# Side-chain edits in a minibinder against a Tll0287-like protein

The starting design was a 64-residue minibinder with two helices, modelled against a Tll0287-like domain-containing protein from a Flavobacteriales bacterium.

Target sequence: MRHLFATAALTALLASCTAPEAPFDEAAAIQRGQGIAKATFQQLSTRLQGAMAEGGPPGALGYCSVAALPLVDSLSAVQGVRIKRTSDRLRAPHDAPDADERRRLDQVLAMLAEGAKPIDIPPQALVLGDSIAFYQPILINMPNCLKCHGTPGLEVDSATSAMLARKYPGDKATGYAVGDFRGLWSIRWKR

Starting design: QDFSEEELENMQNMMNEEMDYLMEEVKKLEKGEGKSPEEVDFMFDFFEDFFEDDFSLFMQIMKQ

Predicted structure:
Amino acid sequence: MRHLFATAALTALLASCTAPEAPFDEAAAIQRGQGIAKATFQQLSTRLQGAMAEGGPPGALGYCSVAALPLVDSLSAVQGVRIKRTSDRLRAPHDAPDADERRRLDQVLAMLAEGAKPIDIPPQALVLGDSIAFYQPILINMPNCLKCHGTPGLEVDSATSAMLARKYPGDKATGYAVGDFRGLWSIRWKR
Amino acid sequence: QDFSEEELENMQNMMNEEMDYLMEEVKKLEKGEGKSPEEVDFMFDFFEDFFEDDFSLFMQIMKQ
Repeated sequence: MRHLFATAALTALLASCTAPEAPFDEAAAIQRGQGIAKATFQQLSTRLQGAMAEGGPPGALGYCSVAALPLVDSLSAVQGVRIKRTSDRLRAPHDAPDADERRRLDQVLAMLAEGAKPIDIPPQALVLGDSIAFYQPILINMPNCLKCHGTPGLEVDSATSAMLARKYPGDKATGYAVGDFRGLWSIRWKR
Repeated sequence: QDFSEEELENMQNMMNEEMDYLMEEVKKLEKGEGKSPEEVDFMFDFFEDFFEDDFSLFMQIMKQ
């Protein structure tokens, strides 16, 4: 997701007849965030399966590379959310963490340093200004991910290394193994 | 809506096929063959943004 919601909302400071805002419920926010992620993936998966059936690997990858951004943007707009990835080990500069994403990443890194298994790192949700922030850990799940995230000279071949160096000159996202912590899915919505 | 174990395996196989295709295009690009650099770069961006991390996230959410 490379789209930023730049919606400026002018908030009126008027006394409202509406009921007081309910206390924050982290469990409910986590369920909503995970539901958004699941719905997004289910939509992407359905389209990818259709494209694969029509055009095999060449057609599917080409189709998804031009269609996936509009699909995620449409889902984000309908649900009123901002969807982003972030990581402590950046590949793409636009995934750079903001201050609260950095805070959560540092928490996760501390848990890992204390011996926590990446699969056991919990999701988190919290109130952030006028919004809810939801963070879901992302792991390296498939051996084929290592063709781009593994060890240069082992899983990452010379052609791929050259492309990564050209495309992402500051790339920090190699040297992973399956099961490693990759980053956070970061979703935000207005409270 | 949950996916069956067979459906998840088929999706994983599909993702592996897409990765293999992309990596072949990367090798062709180094040789000056196949698709244009701009096309391969865009396909790589999509794969990095959606296939690896999004599929990994989905598998995490769908696990027991």

The binder's first helix lay along target residues M52, P57, L61, M142 and K147. Its second, rich in phenylalanine and acidic residues, ran from the target's M163 and K167, past R91 and R85, to F41 and the strand around I138. All structures and binding outcomes described here were computed, not measured. Each mutant was made from, and compared with, the best design so far, called the working design.

## The second helix and the middle of the first

The first mutant changed V to Y at position 40, where the valine rested against the target's M163. Predicted binding was severely impaired. The model could not place the binder reliably, so the cause is uncertain, but a tyrosine ring may be too large for this site.

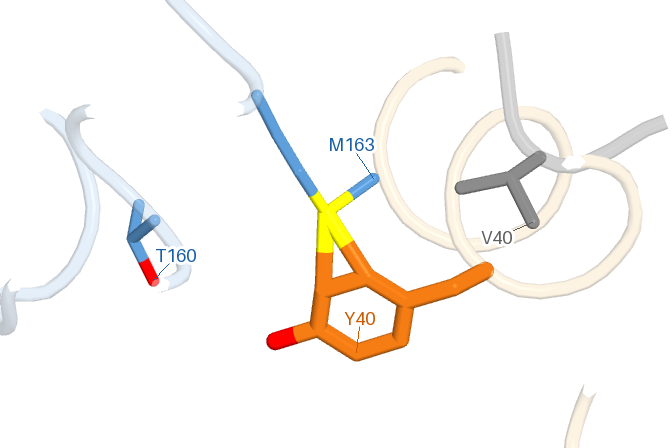
V to Y at position 40 near target T160 and M163, with the old side chain gray, the new one orange and target residues blue. Here and below, any dashes link polar atoms that lie close in one sampled model; the description keeps to bonds found in a majority of the models.

The next combined F to R at position 44, E to D at position 52 and L to A at position 57. F44 had nestled among target C148, M163, L164, K167 and Y168; E52 had touched target C145 and hydrogen-bonded to H149; L57 had met target Q136 and W185. With these edits, binding was expected to weaken greatly. No dependable complex emerged. Placing a charge in a largely nonpolar pocket is a plausible cause, although either shortened side chain could also have mattered.

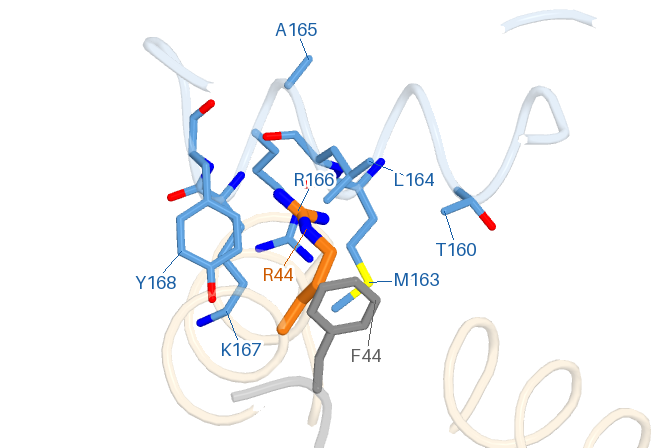
F to R at position 44, overlaid on the earlier design's pose, with target M163, L164, K167 and Y168.

M to A at position 19 removed a side chain that lay against target N144, K147 and C148. As far as predicted binding went, the edit was about neutral, and it was not kept. The alanine only grazed N144, suggesting that the methionine's contacts contributed little.

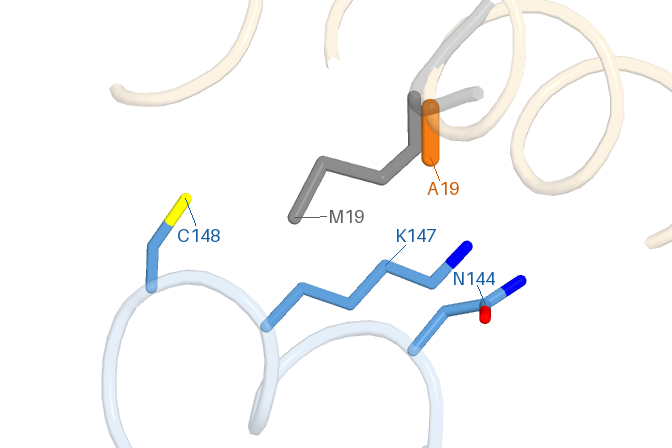
M to A at position 19 beside target N144, K147 and C148.

F to M at position 58 replaced a ring that leaned on the target's F41. This mutant was predicted to associate more readily and became the working design. The methionine kept F41 and also reached target A37 and K38, while the binder's F50 gained contact with target S45. A flexible chain may follow this helical surface better than a rigid ring.

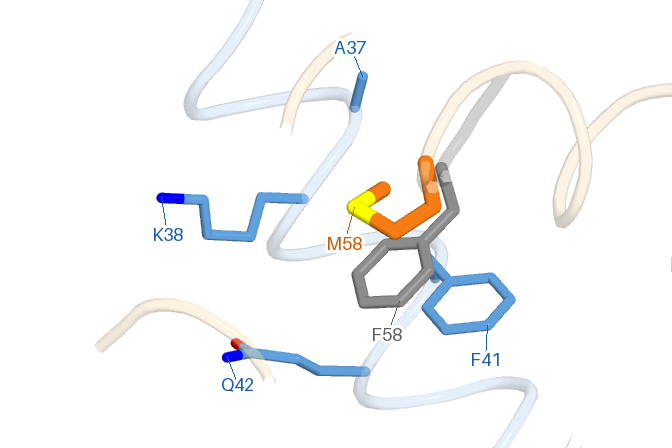
F to M at position 58 with target A37, K38, F41 and Q42.

L to D at position 57 altered the neighbouring residue, which touched target Q136 and W185. The prediction was a far worse binder, with no trustworthy placement on the target. Burying a carboxylate against tryptophan would cost hydration and sacrifice nonpolar contact. A need for leucine's nonpolar bulk would also fit the earlier mutant containing alanine here.

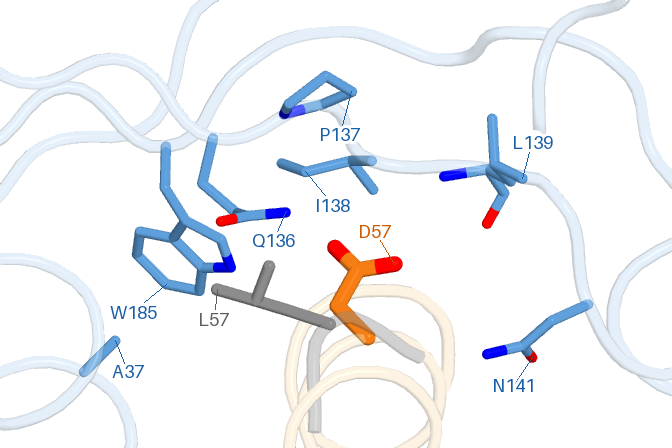
L to D at position 57 near target A37, Q136, I138 and W185.

## The chain ends and the surface around target M163

The following mutant changed Q to E at position 1, D to E at position 20 and I to R at position 61. The backbone of Q1 had hydrogen-bonded to target Q42, D20 had formed a salt bridge with target K147, and I61 had touched target Q34. The modelled complex was much less stable. Its geometry was too uncertain to interpret, and no single edit could be blamed.

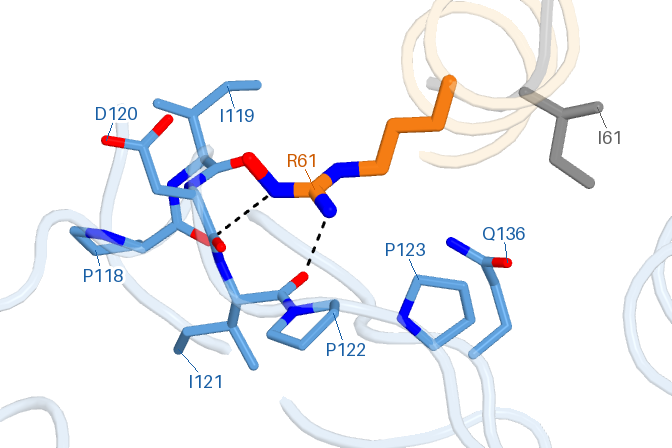
I to R at position 61 near target I119, D120, I121 and Q136.

F to D at position 3 removed a ring lying on target F41 and Q42. Predicted binding was essentially unchanged, and the edit was dropped. The aspartate found no lasting partner, and the binder's D2 lost its salt bridge to target K38, so this terminal loop appeared to carry little of the interface.

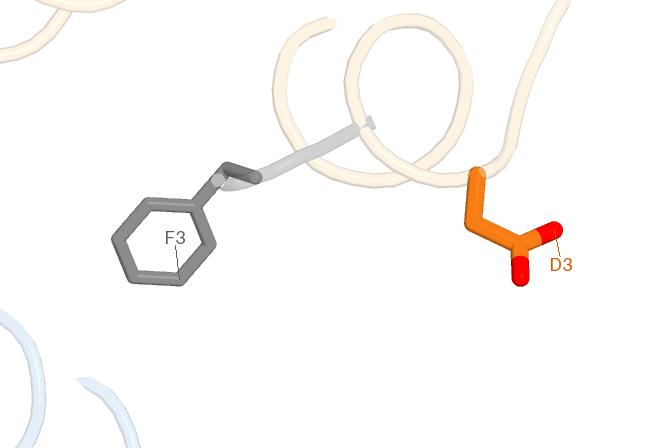
F to D at position 3, with the old binder overlaid on the new pose and no target residue close enough to draw.

Another mutant combined Y to H at position 21, E to I at position 30 and F to L at position 44. Y21 had covered target P57, P58 and L61, E30 had touched target A159, and F44 had occupied the pocket of target C148, M163, L164 and Y168. Once these edits were applied, binding was expected to weaken sharply. The model settled on no clear arrangement. Smaller side chains at 21 and 44 may have left nonpolar surfaces poorly covered, but the effects were not separated.

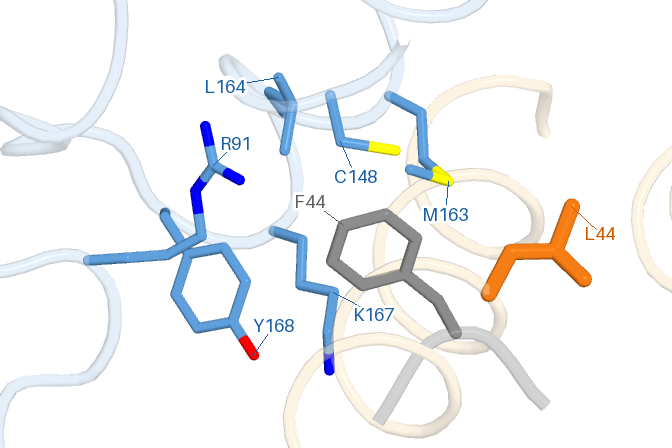
F to L at position 44, overlaid on the earlier design's pose, with target R91, C148, M163, L164 and Y168.

V to W at position 26 enlarged a residue touching target A159 and M163. For predicted binding, this was detrimental. The tryptophan reached target M163, L164 and K167, but the binder's F44 lost M163 and its E30 lost A159. The indole probably competed for space that F44 already used.

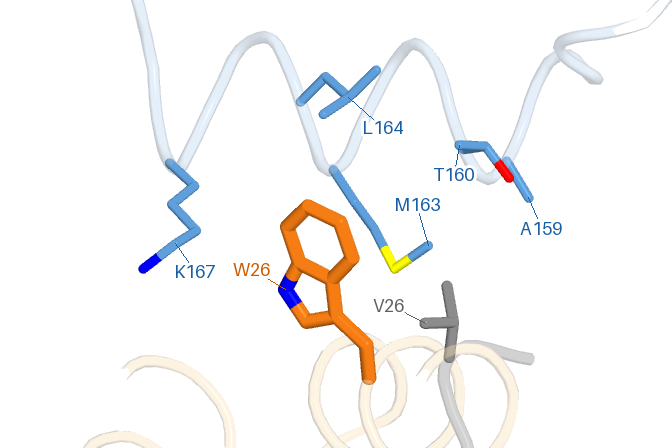
V to W at position 26 among target A159, T160, M163, L164 and K167.

## The central interface

F to K at position 42 replaced a ring resting on target S65, V66 and L69. The mutant was predicted to bind more readily and was adopted as the working design. The lysine only brushed S65 and V66, while the binder's F47 gained contact with target L61. These contacts do not clearly explain the gain, although a positive charge might suit the exposed edge of such an acidic helix.

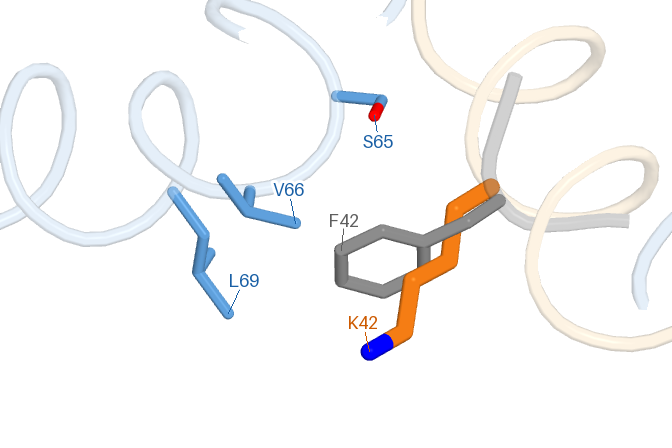
F to K at position 42 beside target S65, V66 and L69.

Next came E to L at position 18, E to M at position 52 and D to F at position 54. E18 had touched target P57 and L61, E52 had met target C145 and hydrogen-bonded to H149, and D54 had skimmed target F41, L44 and W185. The model showed about the same binding, and the set was not retained. L18 added target L48 and M52, the new methionine kept C145 without the hydrogen bond, and F54 settled against target A37, T40, F41, L44 and W185. However, the binder's F50 lost target F41, S45 and L48, which may have offset the gains.

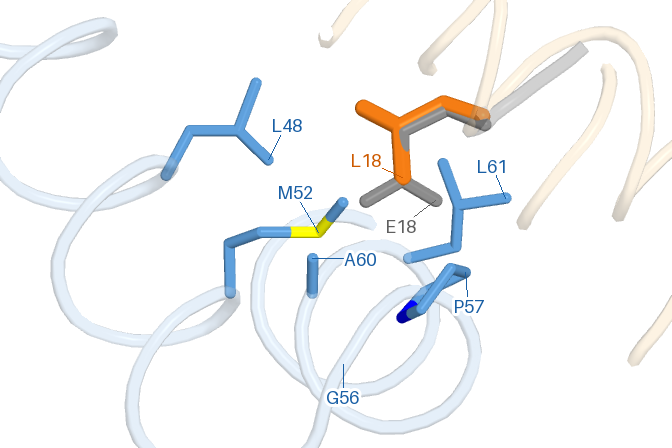
E to L at position 18 with target L48, M52, P57 and L61.

D to F at position 54 was then made alone, again replacing the aspartate that skimmed target F41, L44 and W185. The computed complex was less stable. The ring made the same contacts as in the preceding mutant, while the binder's F50 lost target F41 and L44. The two phenylalanines, a helical turn apart, may have competed for one surface.

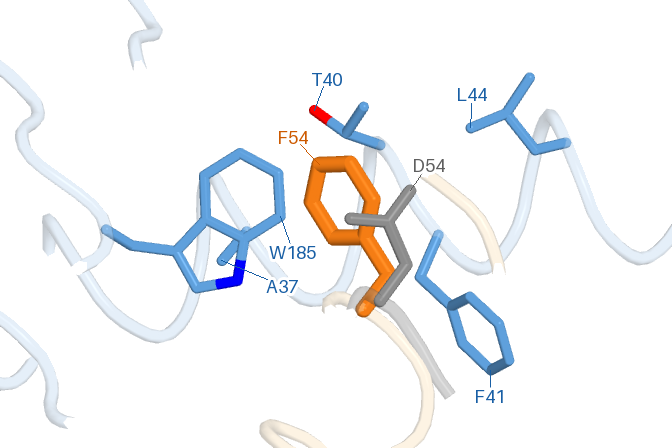
D to F at position 54 among target A37, T40, F41, L44 and W185.

A further mutant combined D to M at position 49, E to M at position 52 and D to F at position 54. D49 had formed a salt bridge with target R85, E52 had engaged target C145 and H149, and D54 had lightly touched target F41, L44 and W185. Predicted binding improved, and all three edits entered the working design. The binder's M49 lay against target V72 and R85, its M52 against target C145 and C148, and F54 occupied its earlier site, this time without displacing F50. Since F54 alone had been unfavourable, the methionines probably helped the helix seat with both rings engaged, though neither was tested singly.

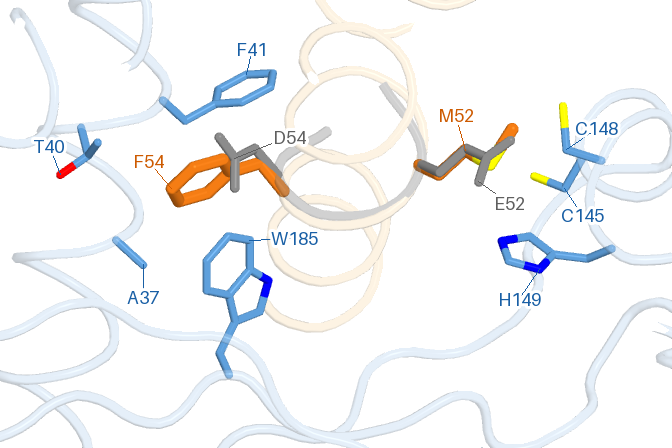
D to F at position 54 and E to M at position 52, with target F41, W185, C145, C148 and H149.

## The first helix and the strand edge

The next edits were Q to K at position 1, L to Y at position 22 and V to L at position 26. Q1 had made a backbone hydrogen bond to target Q42, L22 had touched target L61, and V26 had met target A159, T160 and M163. Together they were expected to weaken binding. K1 only grazed target K38, Y22 added target P57, and L26 exchanged the valine's partners for target L61. The extra bulk may have shifted the first helix, echoing tryptophan at 26, but no edit was isolated.

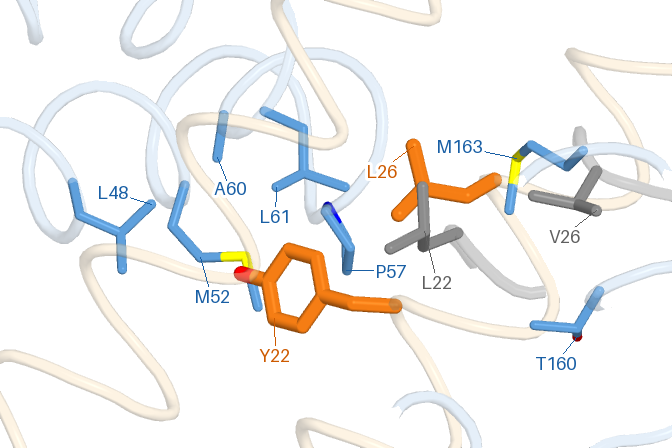
L to Y at position 22 and V to L at position 26, with target P57, L61, T160 and M163.

S to M at position 56 removed a hydroxyl from a residue that hydrogen-bonded to target N141 and the backbone of L139. In the prediction, this was detrimental to binding. The methionine touched target N141, M142 and C145 and bonded to N141 through its backbone, but the L139 bond disappeared, as did contact between binder D53 and target I138. A small polar residue seemed to suit this strand edge better.

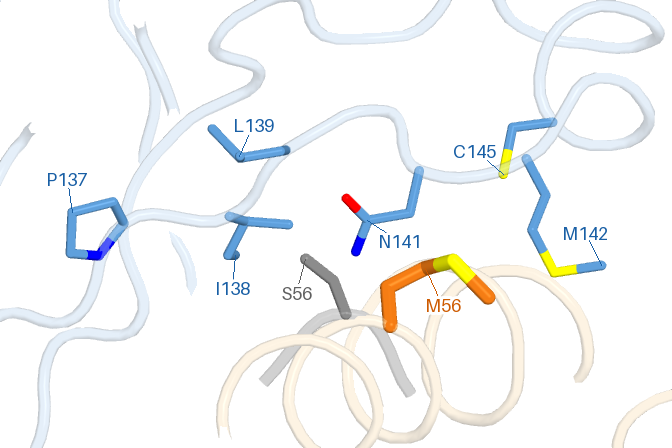
S to M at position 56 near target L139, N141, M142 and C145.

## The aromatic residues and their polar neighbours

One mutant combined F to L at position 3, F to M at position 44 and F to L at position 51. These rings had touched, respectively, target F41 and Q42; R91, C148, M163 and L164; and L48. It was predicted to associate far less readily. L3 kept F41, M44 kept only C148 and M163, and L51 scarcely reached L48; the binder's F46 also lost target L61 and S65. Because position 3 had earlier tolerated aspartate, the rings at 44 and 51 were the likelier losses.

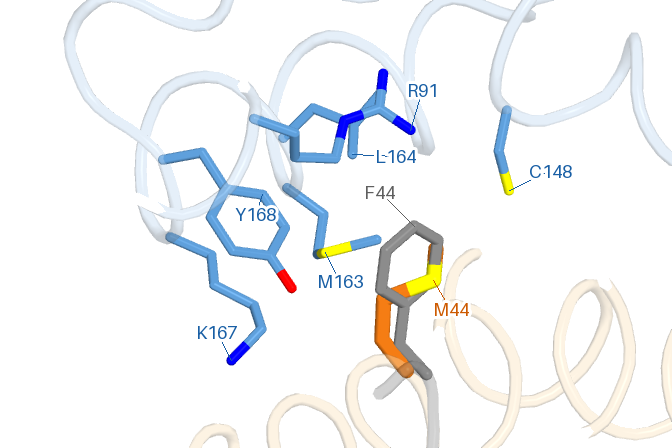
F to M at position 44 among target R91, C148, M163 and L164.

F to Y at position 50 added a hydroxyl to the ring lying on target F41, L44, S45 and L48. Predicted binding showed no real change, and phenylalanine stayed. Tyrosine preserved those contacts and hydrogen-bonded to S45, a bond that perhaps only repaid the cost of removing water from the hydroxyl.

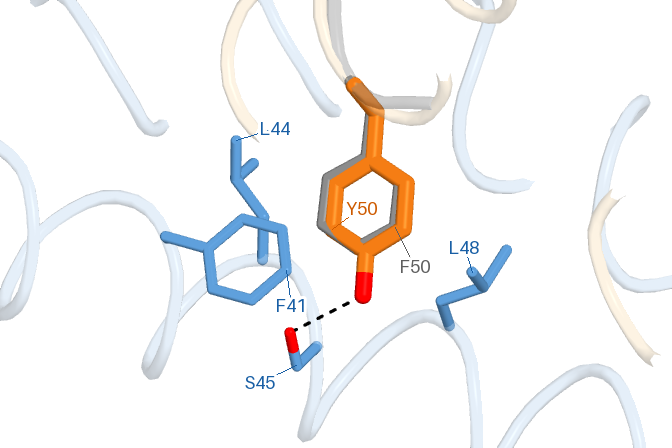
F to Y at position 50 with target F41, L44, S45 and L48.

E to K at position 48 reversed the charge of a residue that formed a salt bridge with target R91 and a hydrogen bond with H149. The modelled complex was less stable, and the edit was discarded. The lysine lost both interactions and sat near target R85 and R182, where like charges probably repelled it.

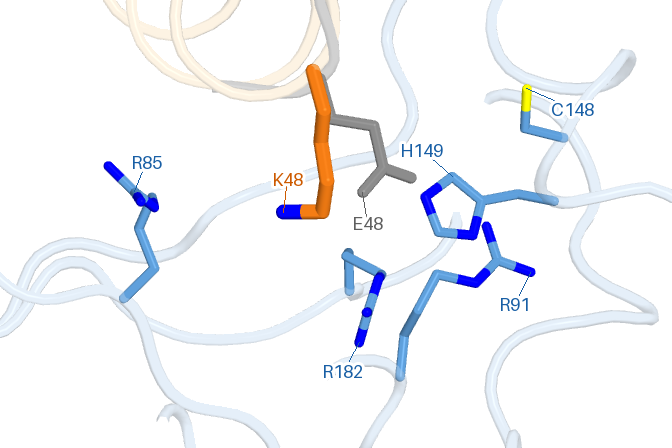
E to K at position 48 near target R85, R91, H149 and R182.

## What the target favours

The best design overall carried F to K at position 42, D to M at position 49, E to M at position 52, D to F at position 54 and F to M at position 58. It was predicted to bind far better than the starting design.

Final design: QDFSEEELENMQNMMNEEMDYLMEEVKKLEKGEGKSPEEVDKMFDFFEMFFMDFFSLMMQIMKQ

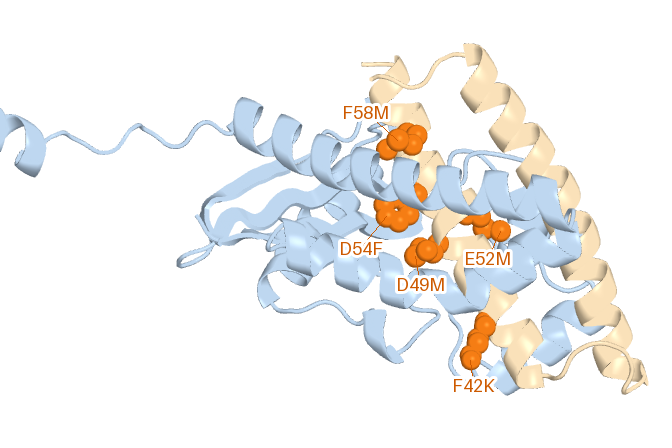
The final complex, with the target pale blue, the binder pale orange and side chains differing from the start shown as orange spheres.

The predictions favoured a largely nonpolar face on the binder's second helix. This meant phenylalanine or tyrosine at 50 against target F41 and L48, leucine at 57 against target W185, and methionine at 58 beside target K38 and F41. Phenylalanine at 54 paid off only alongside methionines at both 49 and 52. Phenylalanine also looked preferable at 44, in the pocket around target M163, and possibly at 51, although these were changed only in combinations.

Among the binder's polar positions, the predictions favoured an acid at 48 facing target R91, serine at 56 for the strand edge, and lysine over phenylalanine at 42. Positions 3 and 19 tolerated smaller side chains. The changes to avoid were large rings in place of the valines at 26 and 40, an acid at 57, a positive charge at 48, and added bulk that gained contacts by displacing a well-seated neighbour.